Reading a nanobody interface on a Brucella helix-turn-helix protein

The surface this nanobody covers is made of short stretches of helix and their neighbouring loops, with acidic and polar side chains in one region and leucines, a histidine and a tyrosine in another. It belongs to a helix-turn-helix domain protein from Brucella thiophenivorans. Every structure here, and every gain, loss or neutral effect, is a computational estimate rather than a measurement.

The target sequence: MLILLTSCINGSKQSFGKNLAINPKMRHRILAYIDDNLTDPQLKPRSIQQHFNVSRSHLYRSFEPDGGVAKVIRDKRLRLAYRLLIETQGKQPSLKEITYHCGFPDASQFTKTFKKHYGITPKNARETRG

The starting nanobody: QVQLVESGGGLVQAGGSLRLSCAASRRSSVIKAFAWFRQAPGKEREFVAKITISSGSTTYGDSVKGRFTISRDNAEYLVYLQMDSLKPEDTAVYYCAAGLNSGFRNNPRNYFYWGQGTQVTVSS

A model of the two together, with the target as the first chain:
Amino acid sequence: MLILLTSCINGSKQSFGKNLAINPKMRHRILAYIDDNLTDPQLKPRSIQQHFNVSRSHLYRSFEPDGGVAKVIRDKRLRLAYRLLIETQGKQPSLKEITYHCGFPDASQFTKTFKKHYGITPKNARETRG
Amino acid sequence: QVQLVESGGGLVQAGGSLRLSCAASRRSSVIKAFAWFRQAPGKEREFVAKITISSGSTTYGDSVKGRFTISRDNAEYLVYLQMDSLKPEDTAVYYCAAGLNSGFRNNPRNYFYWGQGTQVTVSS
């Protein structure tokens, strides 16, 4: 009996853009890896490429709707920083400590990036949170 | 907001055992690891053990490896430190800590949330 495998060949790789993009299962693994390592300053698009053995173009295409994996990391770090700014009680961590714990290279970069994303400085966000 | 509360400290004879517990006041998706640190009088805070949330991977300080076991209750945000074969050198205040990164080094600066500590005293 001859078995037709055309259903497998009809493999509609529904990857956005080109059919060589990272499959949905791999994308979820990359997102989980990002969440687990979010605040590591060595977390970069290149370290993800090496860890998962995927090319730069494939990684970029898989996160193109998000504006790239570097933007995903940055936006996640900013959301974490915002939560830490408004959720602390008692002795509140300094902006320097939040910068460090969220994986930003320095306080100046953190403040600029945060203000660009939220429209206000981290100091003002903390002062107006309540 | 997350608060960590340690319990189970006390006085114990050398060779004995204690089990420390750390309760987190709420679940938080930002926490990626729990750790125990200890600080003896006049010394810097020392890494004891770490457990990651996602994999359950554990790491131990050299001075406690083979004697201490860190574990976590999967259904609760409870972390335990089983301390066996206790020595007078284990006398310290034990702190529970929570980190925002599972891959960070075992430095106190890499942990964001801290408990107030529980005293462990090992008599000879």

Residues are numbered sequentially along each chain, without an antibody numbering scheme. Each round edits the baseline, meaning the best nanobody so far, and is compared with it.

What happens when Lys32 in the nanobody's CDR1, which only grazes the target's Asp35 and Asp36, is changed to Trp? The variant is far less likely to bind, by the model, and no reliable pose emerges. A positive charge may suit this acidic patch even at a distance, or the bulky indole may not fit. Lys32 stays.

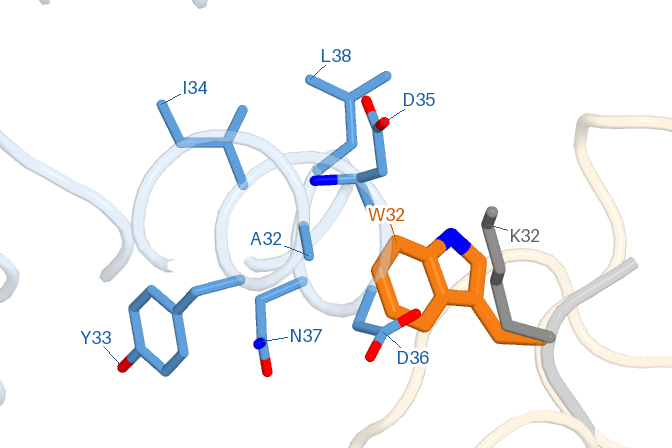
Lys32 to Trp near target Asp35 and Asp36, with the old side chain gray, the new one orange and target residues blue. The close-ups each come from a single predicted structure, whose polar contacts are dashed; the description keeps to bonds found in a majority of the models.

How does Ser29 to Trp fare, at a CDR1 position in faint contact with the target's Arg83? It is expected to hurt, and is dropped. The tryptophan makes no more of Arg83 than the serine does, so its bulk seems to buy nothing. Elsewhere the nanobody's Leu100 gains a backbone hydrogen bond to target Thr39, which does not rescue the design.

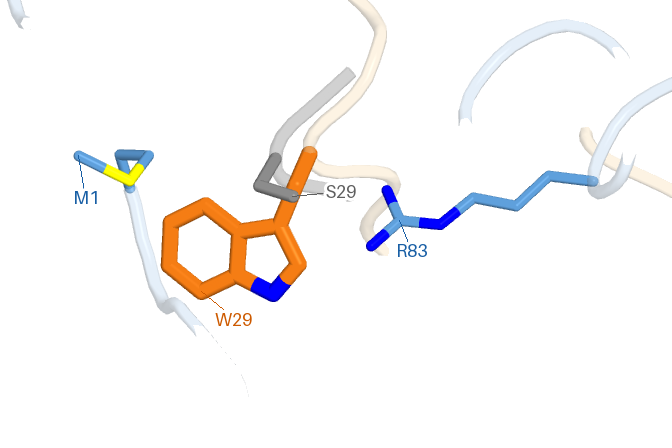
Ser29 to Trp, with target Met1 and Arg83.

Tyr113 in CDR3 just brushes the target's Leu84, so what follows from Tyr113 to Thr? The edit is predicted to be severely damaging, and the baseline stands. The model cannot place the variant with confidence. So light a contact does not explain the loss, though the ring may help support the loop.

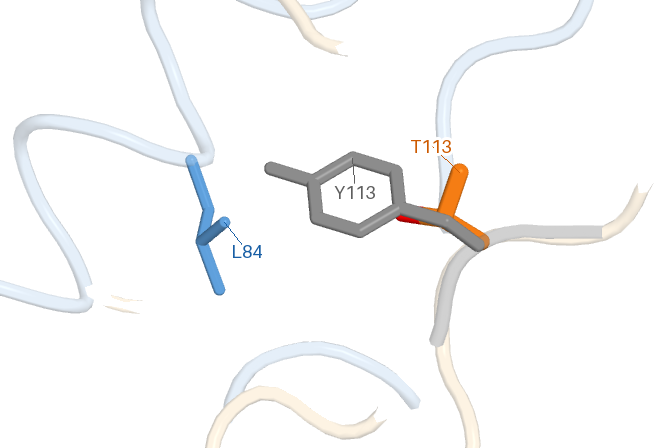
Tyr113 to Thr beside target Leu84.

What comes of combining Arg26 to Tyr, Ser54 to Asn and Phe112 to Pro? Arg26 in CDR1 skims target Glu87, Ser54 in CDR2 skims target Asp36, and Phe112 in CDR3 rests against target Leu84, Pro93 and His101. The trio is far inferior by the score, has no dependable pose, and is discarded. Replacing a well-packed ring with a backbone-restricting proline is a plausible cause, but the three effects cannot be separated.

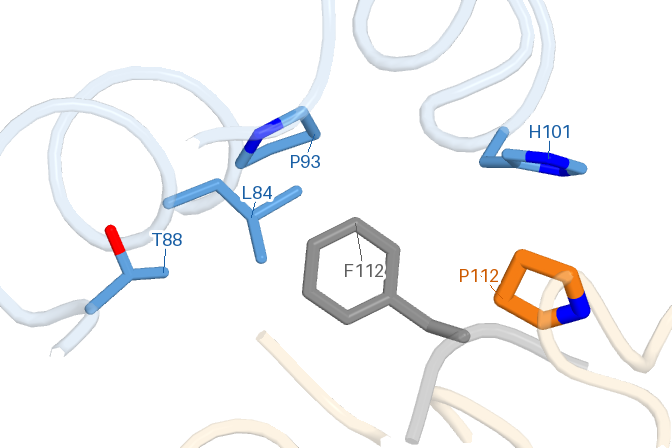
Phe112 to Pro, with target Leu84, Thr88, Pro93 and His101.

Leu100 in CDR3 lies loosely against the target's Thr39, Leu80, Leu84 and His101; what does Leu100 to Pro do? It is expected to hurt badly, leaving no trustworthy pose, so the leucine remains. Proline lacks a backbone NH and limits the shapes a loop can take, which may disturb the neighbouring residues that meet the target.

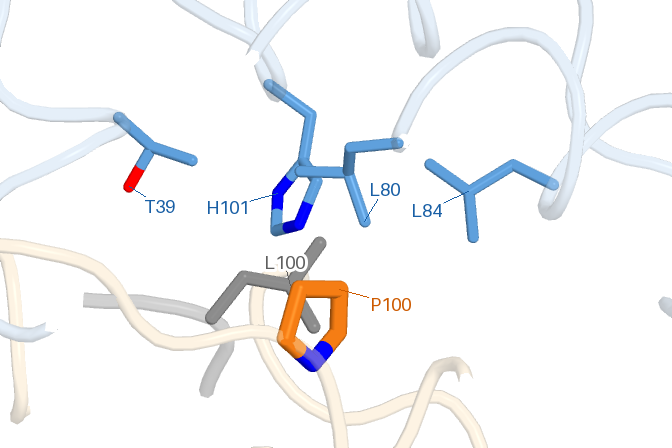
Leu100 to Pro among target Thr39, Leu80, Leu84 and His101.

What about Phe104 to Trp, where the CDR3 phenylalanine leans on the target's Thr39, Asp40 and Pro41? This is predicted to be tolerated, with about the same result as the baseline, and is not adopted. The tryptophan has no lasting target contact, while the nanobody's Arg26 gains a salt bridge to target Glu87. Either the new bridge offsets the loss or the original packing matters little.

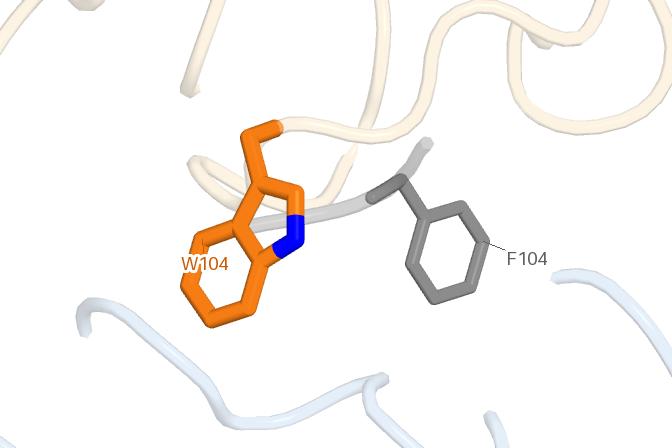
Phe104 to Trp, with no target residue near enough to be drawn.

Phe112 sits against the target's Leu84, Pro93 and His101, so what is the effect of adding a hydroxyl through Phe112 to Tyr? The edit is predicted to be advantageous, and Tyr112 joins the baseline. The ring keeps its partners and also reaches target Ile98, while the nanobody's Tyr113 now presses on target Glu87. The likely benefit is a fuller fit on this largely nonpolar patch, since no hydrogen bond appears for the new hydroxyl.

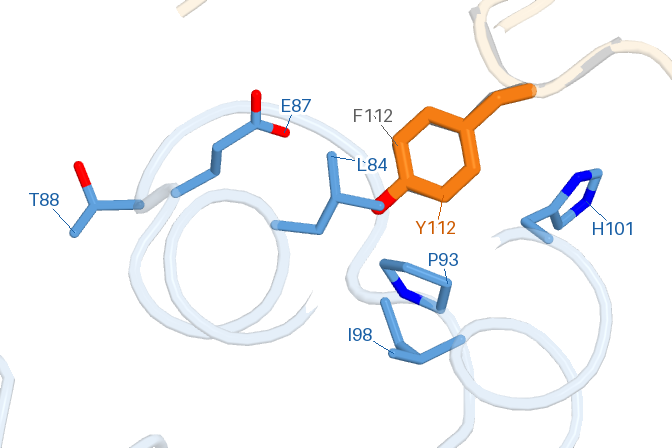
Phe112 to Tyr, with target Leu84, Pro93, Ile98 and His101.

How do Ser102 to Gln, Phe104 to Leu and Tyr111 to His work together in CDR3? Ser102 hydrogen-bonds to the backbone of target Asp36 through both its own backbone and its side chain. Phe104 has no stable contact in this baseline, and Tyr111 grazes target His101. The variant is less likely to bind, by the model, and is set aside. Gln102 lies against Asp36 without either bond, Leu104 stays detached, and His111 still only grazes His101. The nanobody's Asn101 gains packing on target Thr39. The missing bonds may explain the decline, though no edit is tested alone.

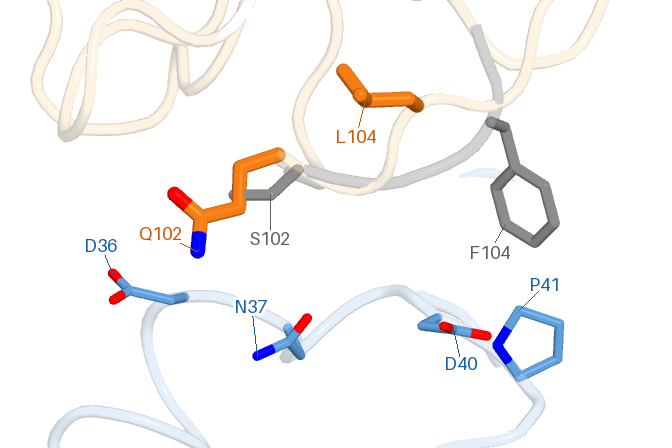
Ser102 to Gln and Phe104 to Leu, near target Asp36, Asn37, Asp40 and Pro41.

Tyr113 now both packs against the target's Glu87 and hydrogen-bonds to it; how does Tyr113 to His compare? It is far inferior by the score, so the tyrosine stays. Histidine keeps the hydrogen bond but loses the packing, and the whole nanobody shifts. Its Val30 moves from target Leu80 to Ile86 and Glu87, its Gln1 trades packing on target Gln89 for a backbone bond, and its Ser102 loses the backbone pairing with target Asp36. A hydrogen bond alone seems insufficient to hold the pose.

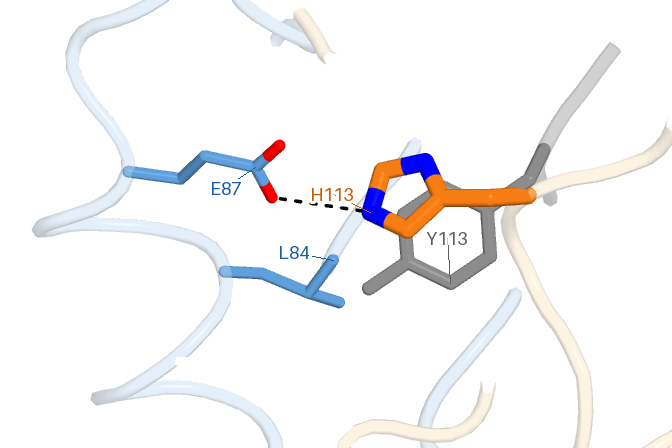
Tyr113 to His, with target Leu84 and Glu87.

And what does a larger ring do against the target's Glu87, with Tyr113 to Trp? This is predicted to be very damaging and is not kept. No convincing pose is found. With threonine and histidine also faring poorly, the position appears to need tyrosine's particular shape, beyond simply being aromatic or able to donate a hydrogen bond.

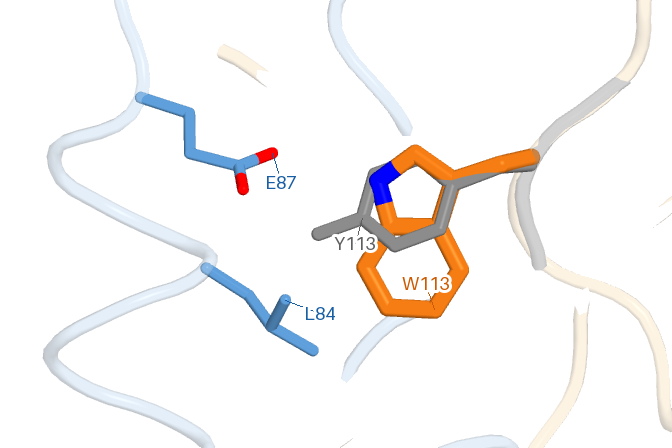
Tyr113 to Trp, with target Leu84 and Glu87.

What results from Tyr112 to Arg, given the tyrosine's contacts with target Leu84, Pro93, Ile98 and His101? By the model, the variant is much less likely to bind, and its placement is uncertain. A flexible, charged side chain probably makes a poor substitute for a flat ring on these mostly nonpolar residues. Tyr112 is retained.

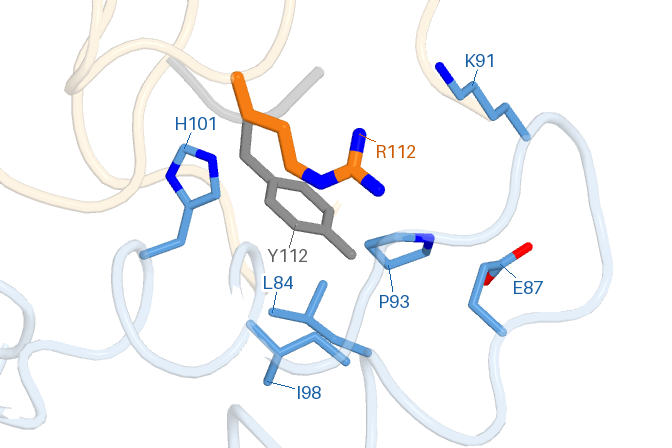
Tyr112 to Arg, with target Leu84, Glu87, Pro93, Ile98 and His101.

Asn110 in CDR3 hydrogen-bonds to the target's Tyr100, so how does Asn110 to Arg turn out? It is expected to help, and Arg110 is carried forward. In this model the hydrogen bond gives way to packing on target Pro41 and Tyr100. Arginine's long chain and flat guanidinium group can lie along rings, and that broader contact may account for the gain.

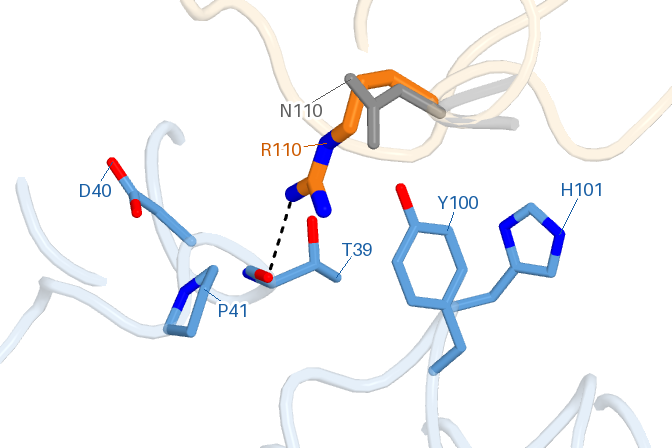
Asn110 to Arg, with target Asp40, Pro41, Tyr100 and His101.

What is the joint effect of Ser29 to Asp, Ser54 to Arg and Ser102 to Ala? In this baseline Ser29 hydrogen-bonds to target Arg83 and Ser54 to target Asp36, while Ser102 has its backbone and side-chain bonds to the Asp36 backbone. The combination is superior by the score, and all three edits enter the baseline. Asp29 forms a salt bridge with Arg83. Arg54 forms another with Asp36 and packs against it and target Ala32. Ala102 gives up the side-chain bond but keeps the backbone pairing and nestles against Asp36. Matching opposite charges is a likely reason, although the credit belongs to the set.

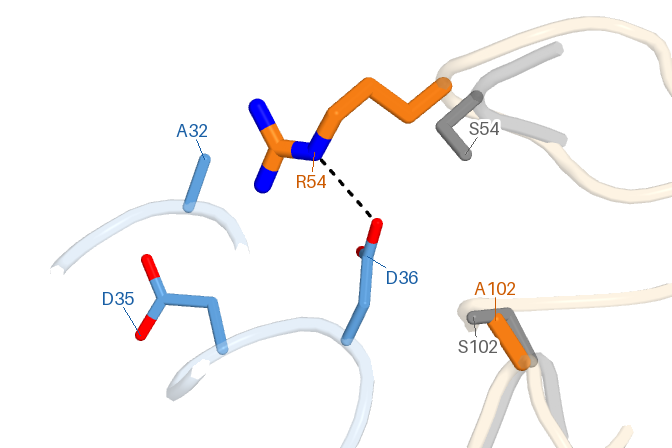
Ser54 to Arg and Ser102 to Ala, with target Ala32, Asp35 and Asp36.

Tyr112 currently rests on the target's Leu84 and His101; what does Tyr112 to Asp bring? It is expected to hurt greatly, yields no credible pose, and is rejected. A short carboxylate cannot cover the surface a ring does and is costly to bury. Both charges have now fared badly here, suggesting that the patch favors an uncharged aromatic partner.

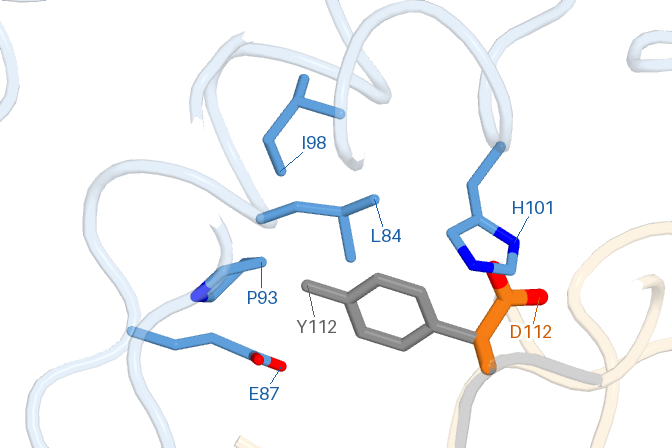
Tyr112 to Asp, with target Leu84, Pro93, Ile98 and His101.

Where do the CDR3 edits Phe104 to Val, Arg109 to Trp and Tyr113 to Ile lead? Phe104 lies on target Asp40, Arg109 lightly touches target Tyr100 and His101, and Tyr113 holds target Glu87. Together they are predicted to be highly damaging, and none is kept. Trp109 packs on Tyr100 with a backbone hydrogen bond, and the nanobody's Leu100 gains contact with His101. However, Val104 only grazes target Asp36 and Ile113 has no settled contact. The nanobody also loses packing on target Gln89 and Ala32 and a bond to the target's Asn37 backbone. Earlier rounds make the loss of Tyr113 the leading suspect, without proving it.

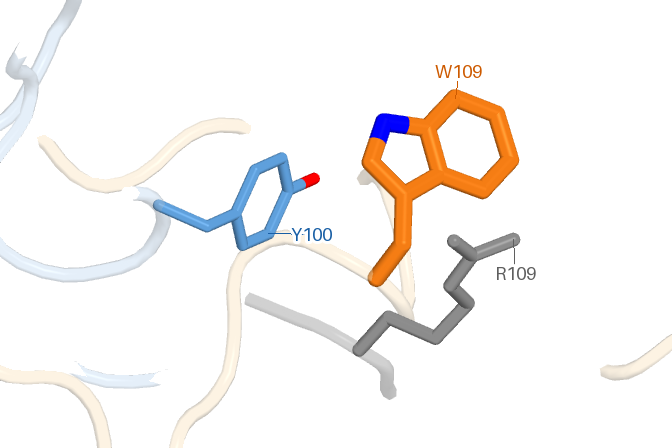
Arg109 to Trp beside target Tyr100.

How does the nanobody respond to Ser28 to Gly, Leu100 to Phe and Gly103 to His? Ser28 in CDR1 brushes target Arg83, Leu100 packs on target Leu80, and Gly103 in CDR3 skims target Asp36 and Asn37. This variant is inferior by the score, and the baseline is unchanged. Phe100 spreads across target Thr39, Leu80, Leu84 and His101, and the nanobody's Lys32 gains contact with target Asp35. Gly28 makes no regular contact, and His103 remains marginal. Meanwhile the nanobody's Asn101 loses its packing on Asn37 and its hydrogen bonds to Asn37 and Thr39. Added bulk on either side may dislodge it, but the responsible edit is unknown.

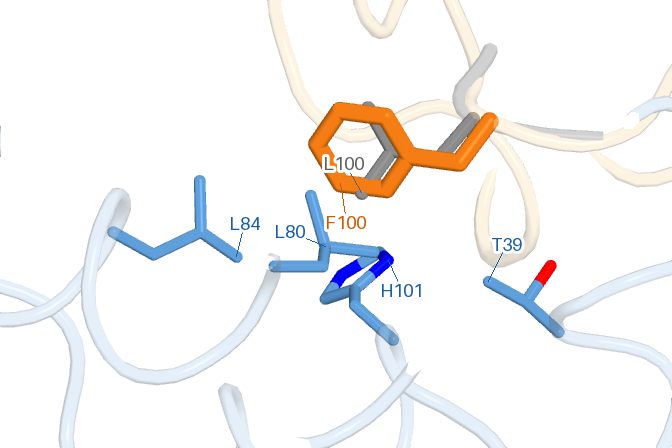
Leu100 to Phe among target Thr39, Leu80, Leu84 and His101.

The best design overall carries Ser29 to Asp, Ser54 to Arg, Ser102 to Ala, Asn110 to Arg and Phe112 to Tyr. It is far more likely to bind than the starting nanobody, by the model, and its interface is predicted with confidence.

Its sequence: QVQLVESGGGLVQAGGSLRLSCAASRRSDVIKAFAWFRQAPGKEREFVAKITIRSGSTTYGDSVKGRFTISRDNAEYLVYLQMDSLKPEDTAVYYCAAGLNAGFRNNPRRYYYWGQGTQVTVSS

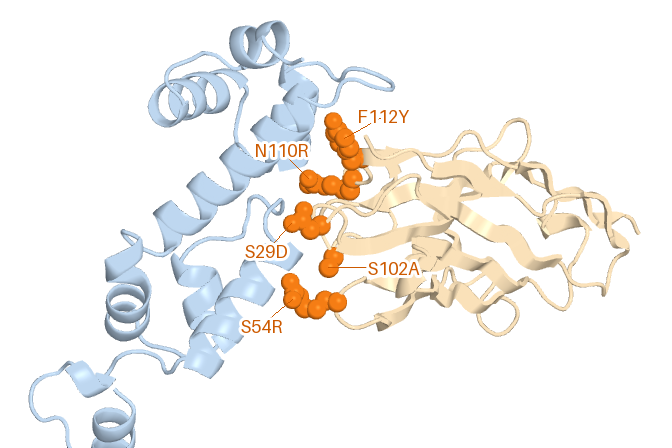
The final complex, with the target pale blue, the nanobody pale orange and the side chains that differ from the start as orange spheres.

For this target, the predictions favor two neighbouring tyrosines in the binder's CDR3: Tyr112 on target Leu84 and His101, and Tyr113 packed and hydrogen-bonded against target Glu87. They also favor a long side chain such as Arg110, which in the final model both packs on target Tyr100 and hydrogen-bonds to it. Complementary charges are favored as part of a combined edit, with the binder's Asp29 facing target Arg83 and its Arg54 facing target Asp36.

Along target residues 36 to 39, the favored arrangement is a small side chain at binder position 102, pairing backbones with Asp36, and the binder's Asn101 bonding to Asn37 and Thr39. The binder's nonpolar Val30 and Leu100 cover target Leu80, and its framework Gln1 meets target Glu87, Thr88 and Gln89. Binder position 104 looks less demanding.

The predictions argue against a charge at binder position 112, any of the tested replacements for Tyr113, proline at 100, and tryptophan at 29 or 32. They also favor caution with residues that seem only lightly engaged, since changing one can unsettle the whole modelled pose.